Scientist: The target is an HTH cro/C1-type domain-containing protein, or one domain of it, and the binder is a nanobody.

Target: MTNERSTSVWDALFDSPEEAENLRLRAKLMRVLTKMVRCWDLPQKDAARRLHLTQPRLSDLLNGKIDKFSLDALVNILAHTDLEVDFTVKKKSA

Starting binder: EVQLVESGGGLVQAGGSLRLSCVASGIALYNHMMAWYRQPPGNERDWVATILRTKTLYADSVKGRFTVSRDNAKNTLYLQMNSLEPEDTATYYCWDMLFQIWGQGTLVTVSS

Computed backbone of the complex, before any changes:
Amino acid sequence: MTNERSTSVWDALFDSPEEAENLRLRAKLMRVLTKMVRCWDLPQKDAARRLHLTQPRLSDLLNGKIDKFSLDALVNILAHTDLEVDFTVKKKSA
Amino acid sequence: EVQLVESGGGLVQAGGSLRLSCVASGIALYNHMMAWYRQPPGNERDWVATILRTKTLYADSVKGRFTVSRDNAKNTLYLQMNSLEPEDTATYYCWDMLFQIWGQGTLVTVSS
């Protein structure tokens, strides 16, 4: 990416900085959950039961239907796993 | 298994057109941030275009000639390339930001 200013290009893609940051966090949590579920290699019925989800809800997660999951929903799903959410708030790069 | 598979590359004369496809399996591309990159022979991978929902951005070198689009029903990302130049010769890759996965690439060769 020659001469691209990543922050300004990213801002042009989003309607608001709130949307951009929220999407980044949701994408991270969905990747973690999807990777974990695929590693379990369980029938979707059993994986859904472990996560306390219906099978259609799990299917939405695995298919990456990010607009159907709020940040709160993803955190709640993680609570049924052995994973712990921990994050650091830092200043954005100038 | 989650995969992105590019196709539609080939040999084309300068001034010609090609449409590349990136078909996803194992995920729905619905509203994902997706991008096209290209890697010229012996060079680094360069950004070409990005799509997020309905918004698009293009590298200056391709603006006005290339158009990125998405067909959610076919789970496919497209790159329409017009007015091709020899400098557009590269392996073209699609990329999904959500799952941070790359396709295998499709080679485009533009001859003068």

Where is the site?

Colleague: Numbering each chain sequentially, it includes the target's hydrophobic V9, W10, L13, F14 and L23, acidic D15, E19 and D67, helical A27, M30, R31 and T34, and the stretch around G64. All structures and effects on binding here are computed, not measured.

Scientist: Are the binder changes L52Y and L57I, together in CDR2, bad news for binding?

Colleague: No, good news in the predictions, and this design becomes the parent, the one to build on. Y52 keeps leucine's contacts with the target's L13 and F14, reaches L23 and hydrogen-bonds to E19. I57 trades the target's A12 for W10. Either change could be responsible.

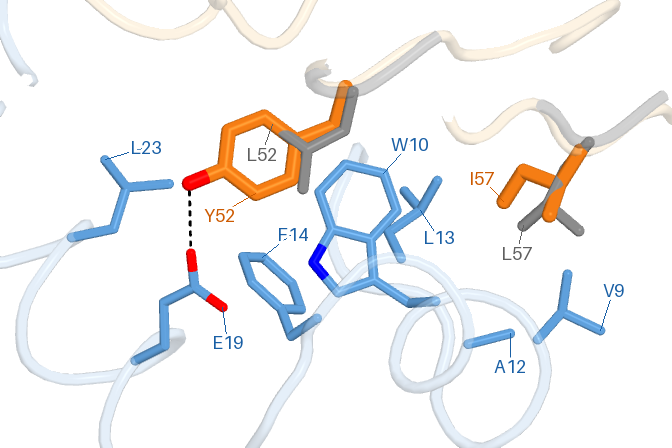
L52Y and L57I near target W10, L13, F14 and E19, with old side chains gray, new ones orange and target residues blue. Each close-up shows one of several predicted models, with close polar atoms joined by dashes; only those that persist from model to model count as bonds in the text.

Scientist: Claim: the parent and a design with Y52R plus F99I, in CDR3, bind about equally. True or false?

Colleague: False; it is predicted to bind worse, so the parent stays. Both aromatic rings are gone, including F99's against the target's T34 and G64, but no reliable pose emerges to explain the loss.

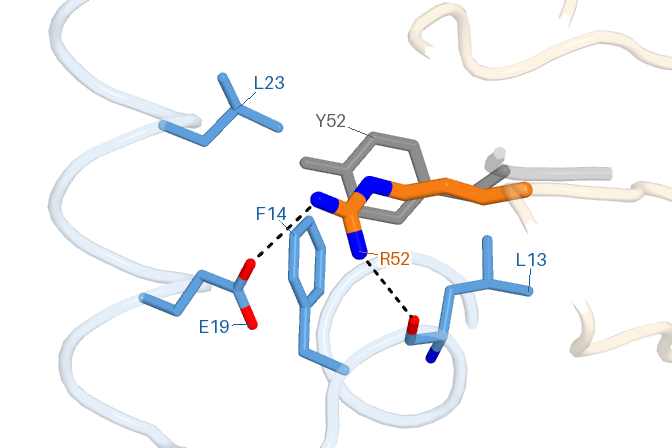
Y52R with target L13, F14, E19 and L23.

Scientist: Does Q100F in CDR3 improve binding?

Colleague: No, predicted binding worsens, and we keep glutamine. Both side chains lie against the target's R31, so the ring gains no new partner. Hydrogen bonds also vanish elsewhere, from binder G26 to target R38 and from Y52 to E19.

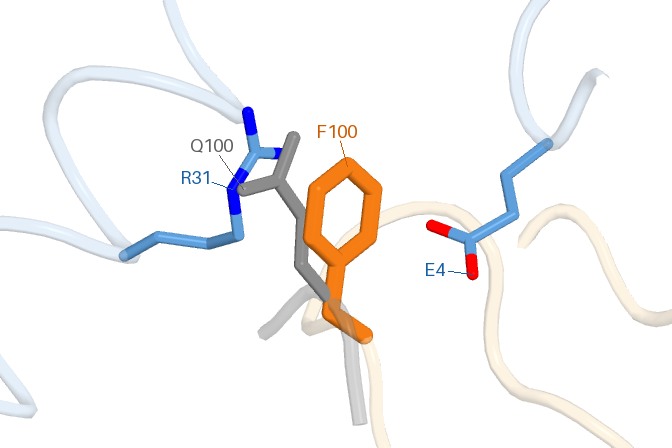
Q100F with target E4 and R31.

Scientist: Would swapping the parent for the I57D design improve our hit?

Colleague: No, it's a predicted setback, so I57 stays. Isoleucine covers the target's V9, W10 and L13, whereas aspartate only grazes A12 and L13. The pose shifts, and binder Y52 and R53 lose their bonds to E19. A charge probably suits this greasy patch poorly.

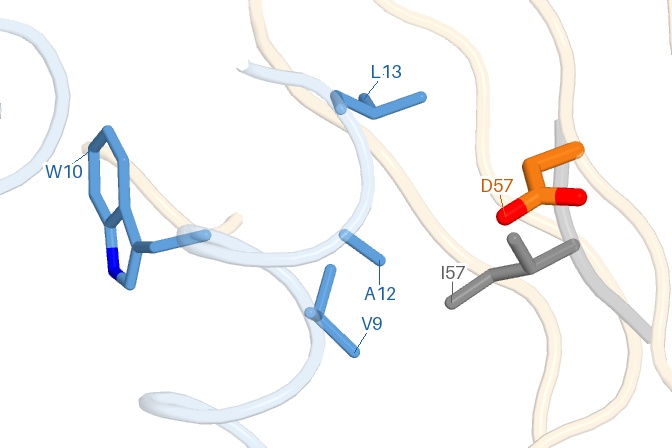
I57D with target V9, W10, A12 and L13.

Scientist: Hypothetically, would M97N in CDR3 make binding worse or better?

Colleague: Better, by prediction, making this the new parent. Methionine's packing against the target's L23 and A27 gives way to a backbone hydrogen bond with R31, while the G26 bond to R38 goes. That trade doesn't clearly explain the gain.

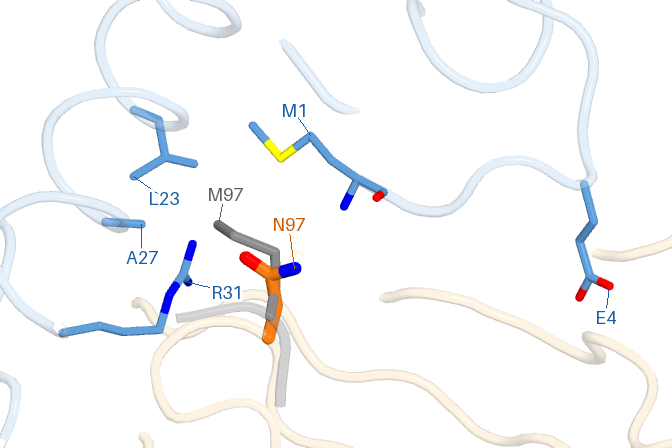
M97N with target L23, A27 and R31.

Scientist: Would you expect M33I in CDR1 to loosen the binder's hold?

Colleague: No, the modelled hold tightens, and I33 is carried forward. Methionine rests on the target's F14, while isoleucine also meets W10 and L23. Its branched shape seems to fit this hydrophobic cluster more closely.

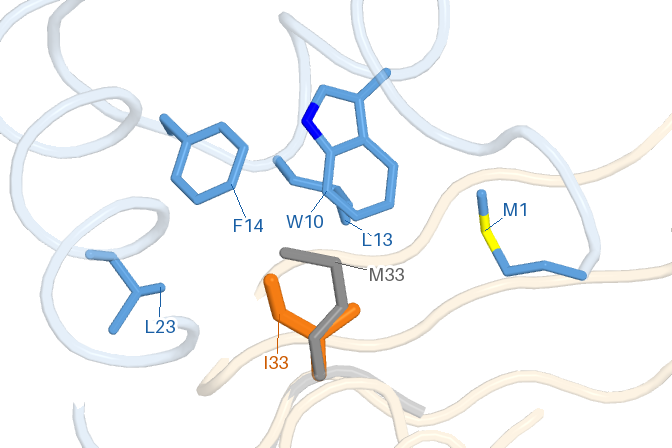
M33I with target W10, F14 and L23.

Scientist: Is L98F in CDR3 bad news for binding?

Colleague: Yes, according to the prediction, so the parent stands. Both residues touch the target's A27, M30, G64 and I66 and make a backbone hydrogen bond to R31. The ring may be too bulky, though the contacts don't show why it loses.

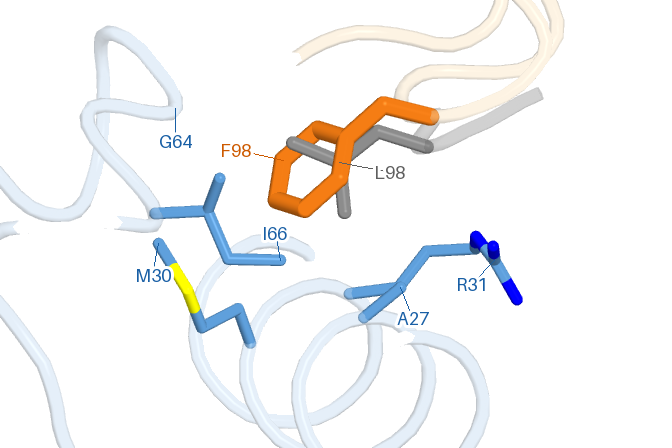
L98F with target A27, M30, R31, G64 and I66.

Scientist: True or false: a design with R53K in CDR2 binds about as well as the parent.

Colleague: True, they're predicted to be about equal, and arginine stays. It forms salt bridges with the target's E19 and D67, while lysine just brushes D67. Those bridges may matter less than they appear to, provided a positive charge remains nearby.

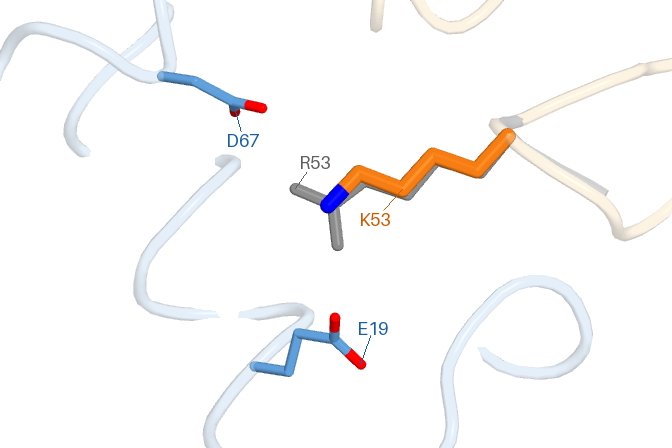
R53K with target E19 and D67.

Scientist: Do R53Q and Q100G together improve binding?

Colleague: No, computed binding is far worse, and neither is kept. Neither new residue holds a steady contact, so the salt bridges and the packing on the target's R31 both disappear. Losing the charge could matter, but so could glycine's flexibility.

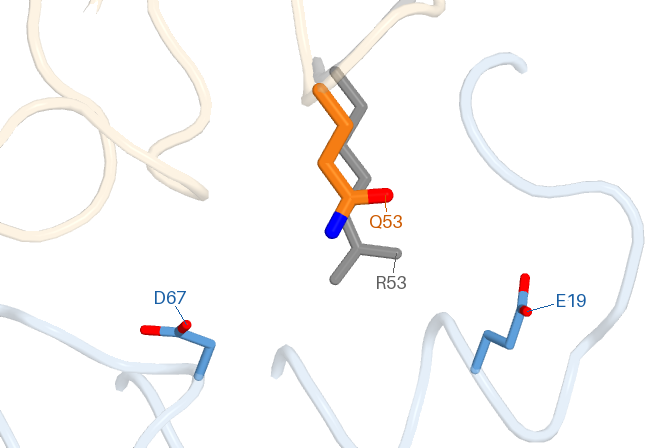
R53Q with target E19 and D67.

Scientist: Would replacing the parent with the I33L design be an improvement?

Colleague: No, a setback in the predictions, so I33 remains. Leucine only skims the target's W10, L13 and F14, where isoleucine nestles against W10, F14 and L23. The two are isomers, which suggests that the position of the branch matters.

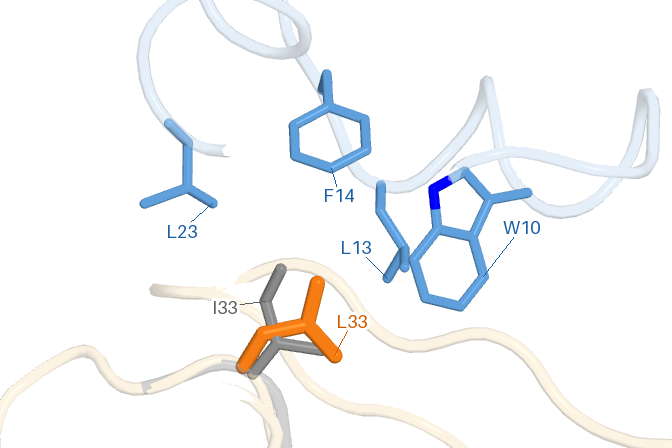
I33L with target W10, L13, F14 and L23.

Scientist: Would F99L make binding worse or better?

Colleague: Far worse, as modelled, and it is dropped. Phenylalanine spans the target's T34, N63 and G64, but leucine retains only G64. Binder H32, N97 and L98 lose contacts too, so leucine may lack the reach to support this part of the interface.

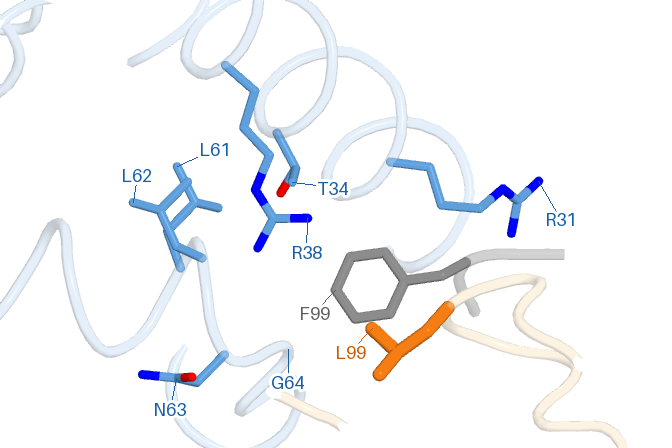
F99L with target T34, N63 and G64.

Scientist: Would you expect K55W in CDR2 to loosen the hold?

Colleague: Yes, the predicted hold is much looser, so lysine stays. It lies along the target's L13, hydrogen-bonds to the F14 backbone and pairs with D15. Tryptophan cannot form that salt bridge, though its design has no dependable pose to inspect.

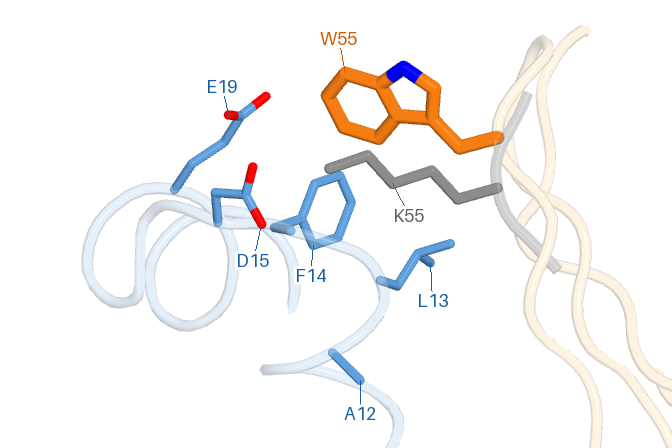
K55W with target L13, F14 and D15.

Scientist: Is combining Y52F, N97D and F99E bad news?

Colleague: Yes, very bad for predicted binding, and all are discarded. F52 keeps the target's F14 and L23 but loses L13. D97 touches W10 instead of bonding to R31, and E99 gives up the ring's packing, hardly reaching R31. The blame can't be pinned on one change.

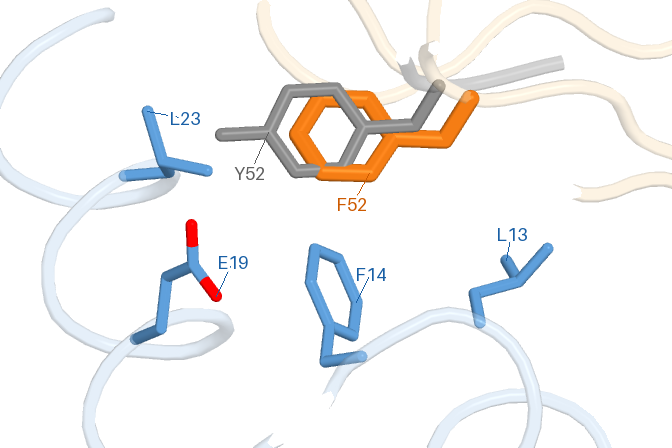
Y52F with target L13, F14, E19 and L23.

Scientist: Claim: I27H in CDR1 leaves binding about the same. True or false?

Colleague: True, by prediction, and the parent is unchanged. Either residue makes only glancing contact with the target's N63, so this position probably contributes little. Binder F99 loses its contact with T34 at no evident cost.

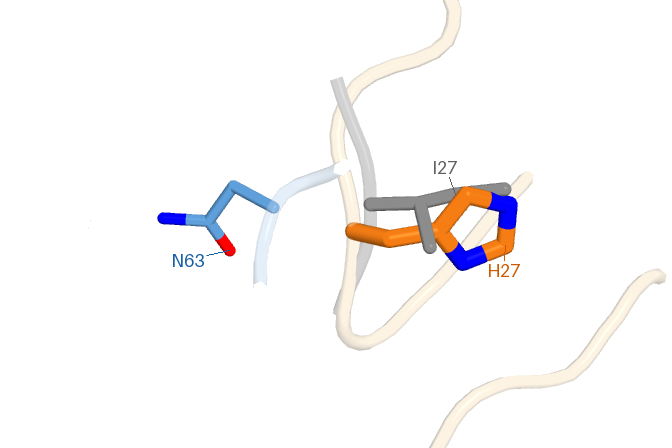
I27H with target N63.

Scientist: Do Y30S in CDR1, L98I and F99M together improve binding?

Colleague: Yes, predicted binding improves, giving a new parent. S30 gives up tyrosine's faint contact with the target's D67. I98 keeps A27 and the R31 bond but moves from M30, G64 and I66 to L23, while M99 covers M30 and T34. Elsewhere, Y52 regains its bond to E19 and N97 loses its bond to R31. The CDR3 pair may complement each other, but no change is isolated.

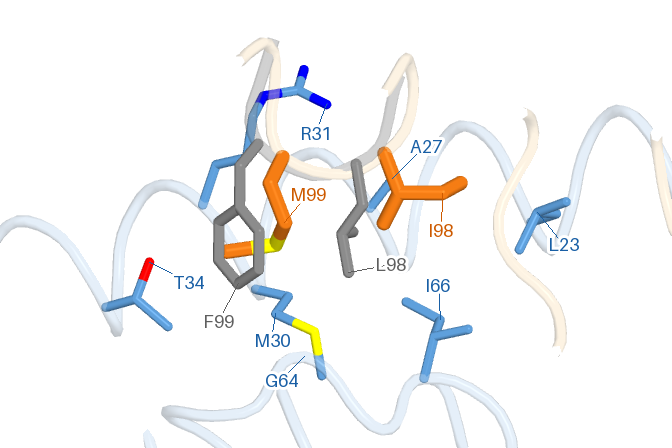
L98I and F99M with target L23, A27, M30, R31 and T34.

Scientist: Would swapping the parent for the K55M design improve our hit?

Colleague: No, it's a large predicted setback, so K55 is retained. Methionine preserves the packing on the target's L13 but loses the F14 hydrogen bond and D15 salt bridge. Together with K55W, this points to the importance of lysine's charged tip.

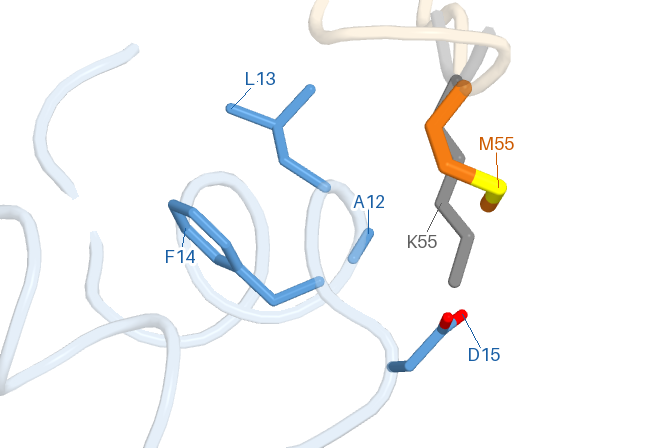
K55M with target L13, F14 and D15.

Scientist: Hypothetically, would I27R, Y52T and I57V together make binding worse or better?

Colleague: Far worse, the predictions say, and the parent stays. Threonine and valine shrink two side chains that cover the target's L13, and arginine replaces a residue now resting on N63. With no trustworthy pose, the cause is uncertain.

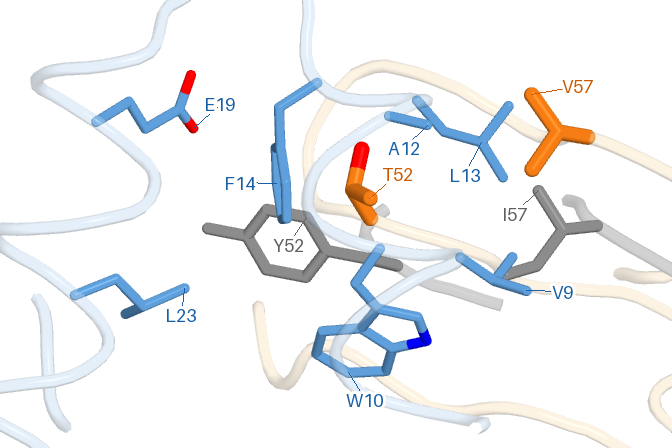
Y52T and I57V with target V9, L13, F14, E19 and L23.

Scientist: Which design is best overall?

Colleague: The one carrying Y30S, M33I, L52Y, L57I, M97N, L98I and F99M. It is predicted to bind far better than the start, with a confidently modelled interface.

Final binder: EVQLVESGGGLVQAGGSLRLSCVASGIALSNHIMAWYRQPPGNERDWVATIYRTKTIYADSVKGRFTVSRDNAKNTLYLQMNSLEPEDTATYYCWDNIMQIWGQGTLVTVSS

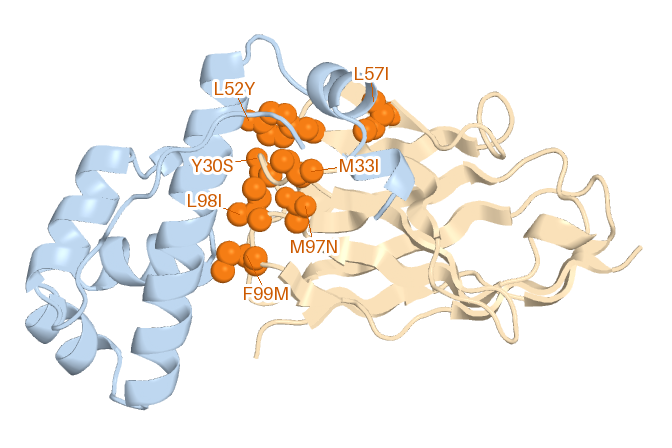
The whole final complex, with the target pale blue, the binder pale orange and side chains that differ from the start as orange spheres.

Scientist: What does this target want from a binder?

Colleague: The predictions favor well-fitted hydrophobic cover for the target's V9, W10, L13, F14 and L23. That means binder I33 rather than methionine or leucine, a nonpolar residue such as I57, and Y52, which also bonds to E19. At the acidic rim, they favor K55 against D15 and either arginine or lysine at binder position 53.

In CDR3, they favor N97 over methionine, I98 with M99 along the target's L23, A27, M30 and T34, and Q100 against R31. Binder A28, N31 and H32 hydrogen-bond to the target's N63, D67 and G64, though no design tests replacing them.

The changes to avoid, by these predictions, are removing the charge at binder position 55, adding a negative one at 57, putting phenylalanine at 98 or 100, and using leucine at 99.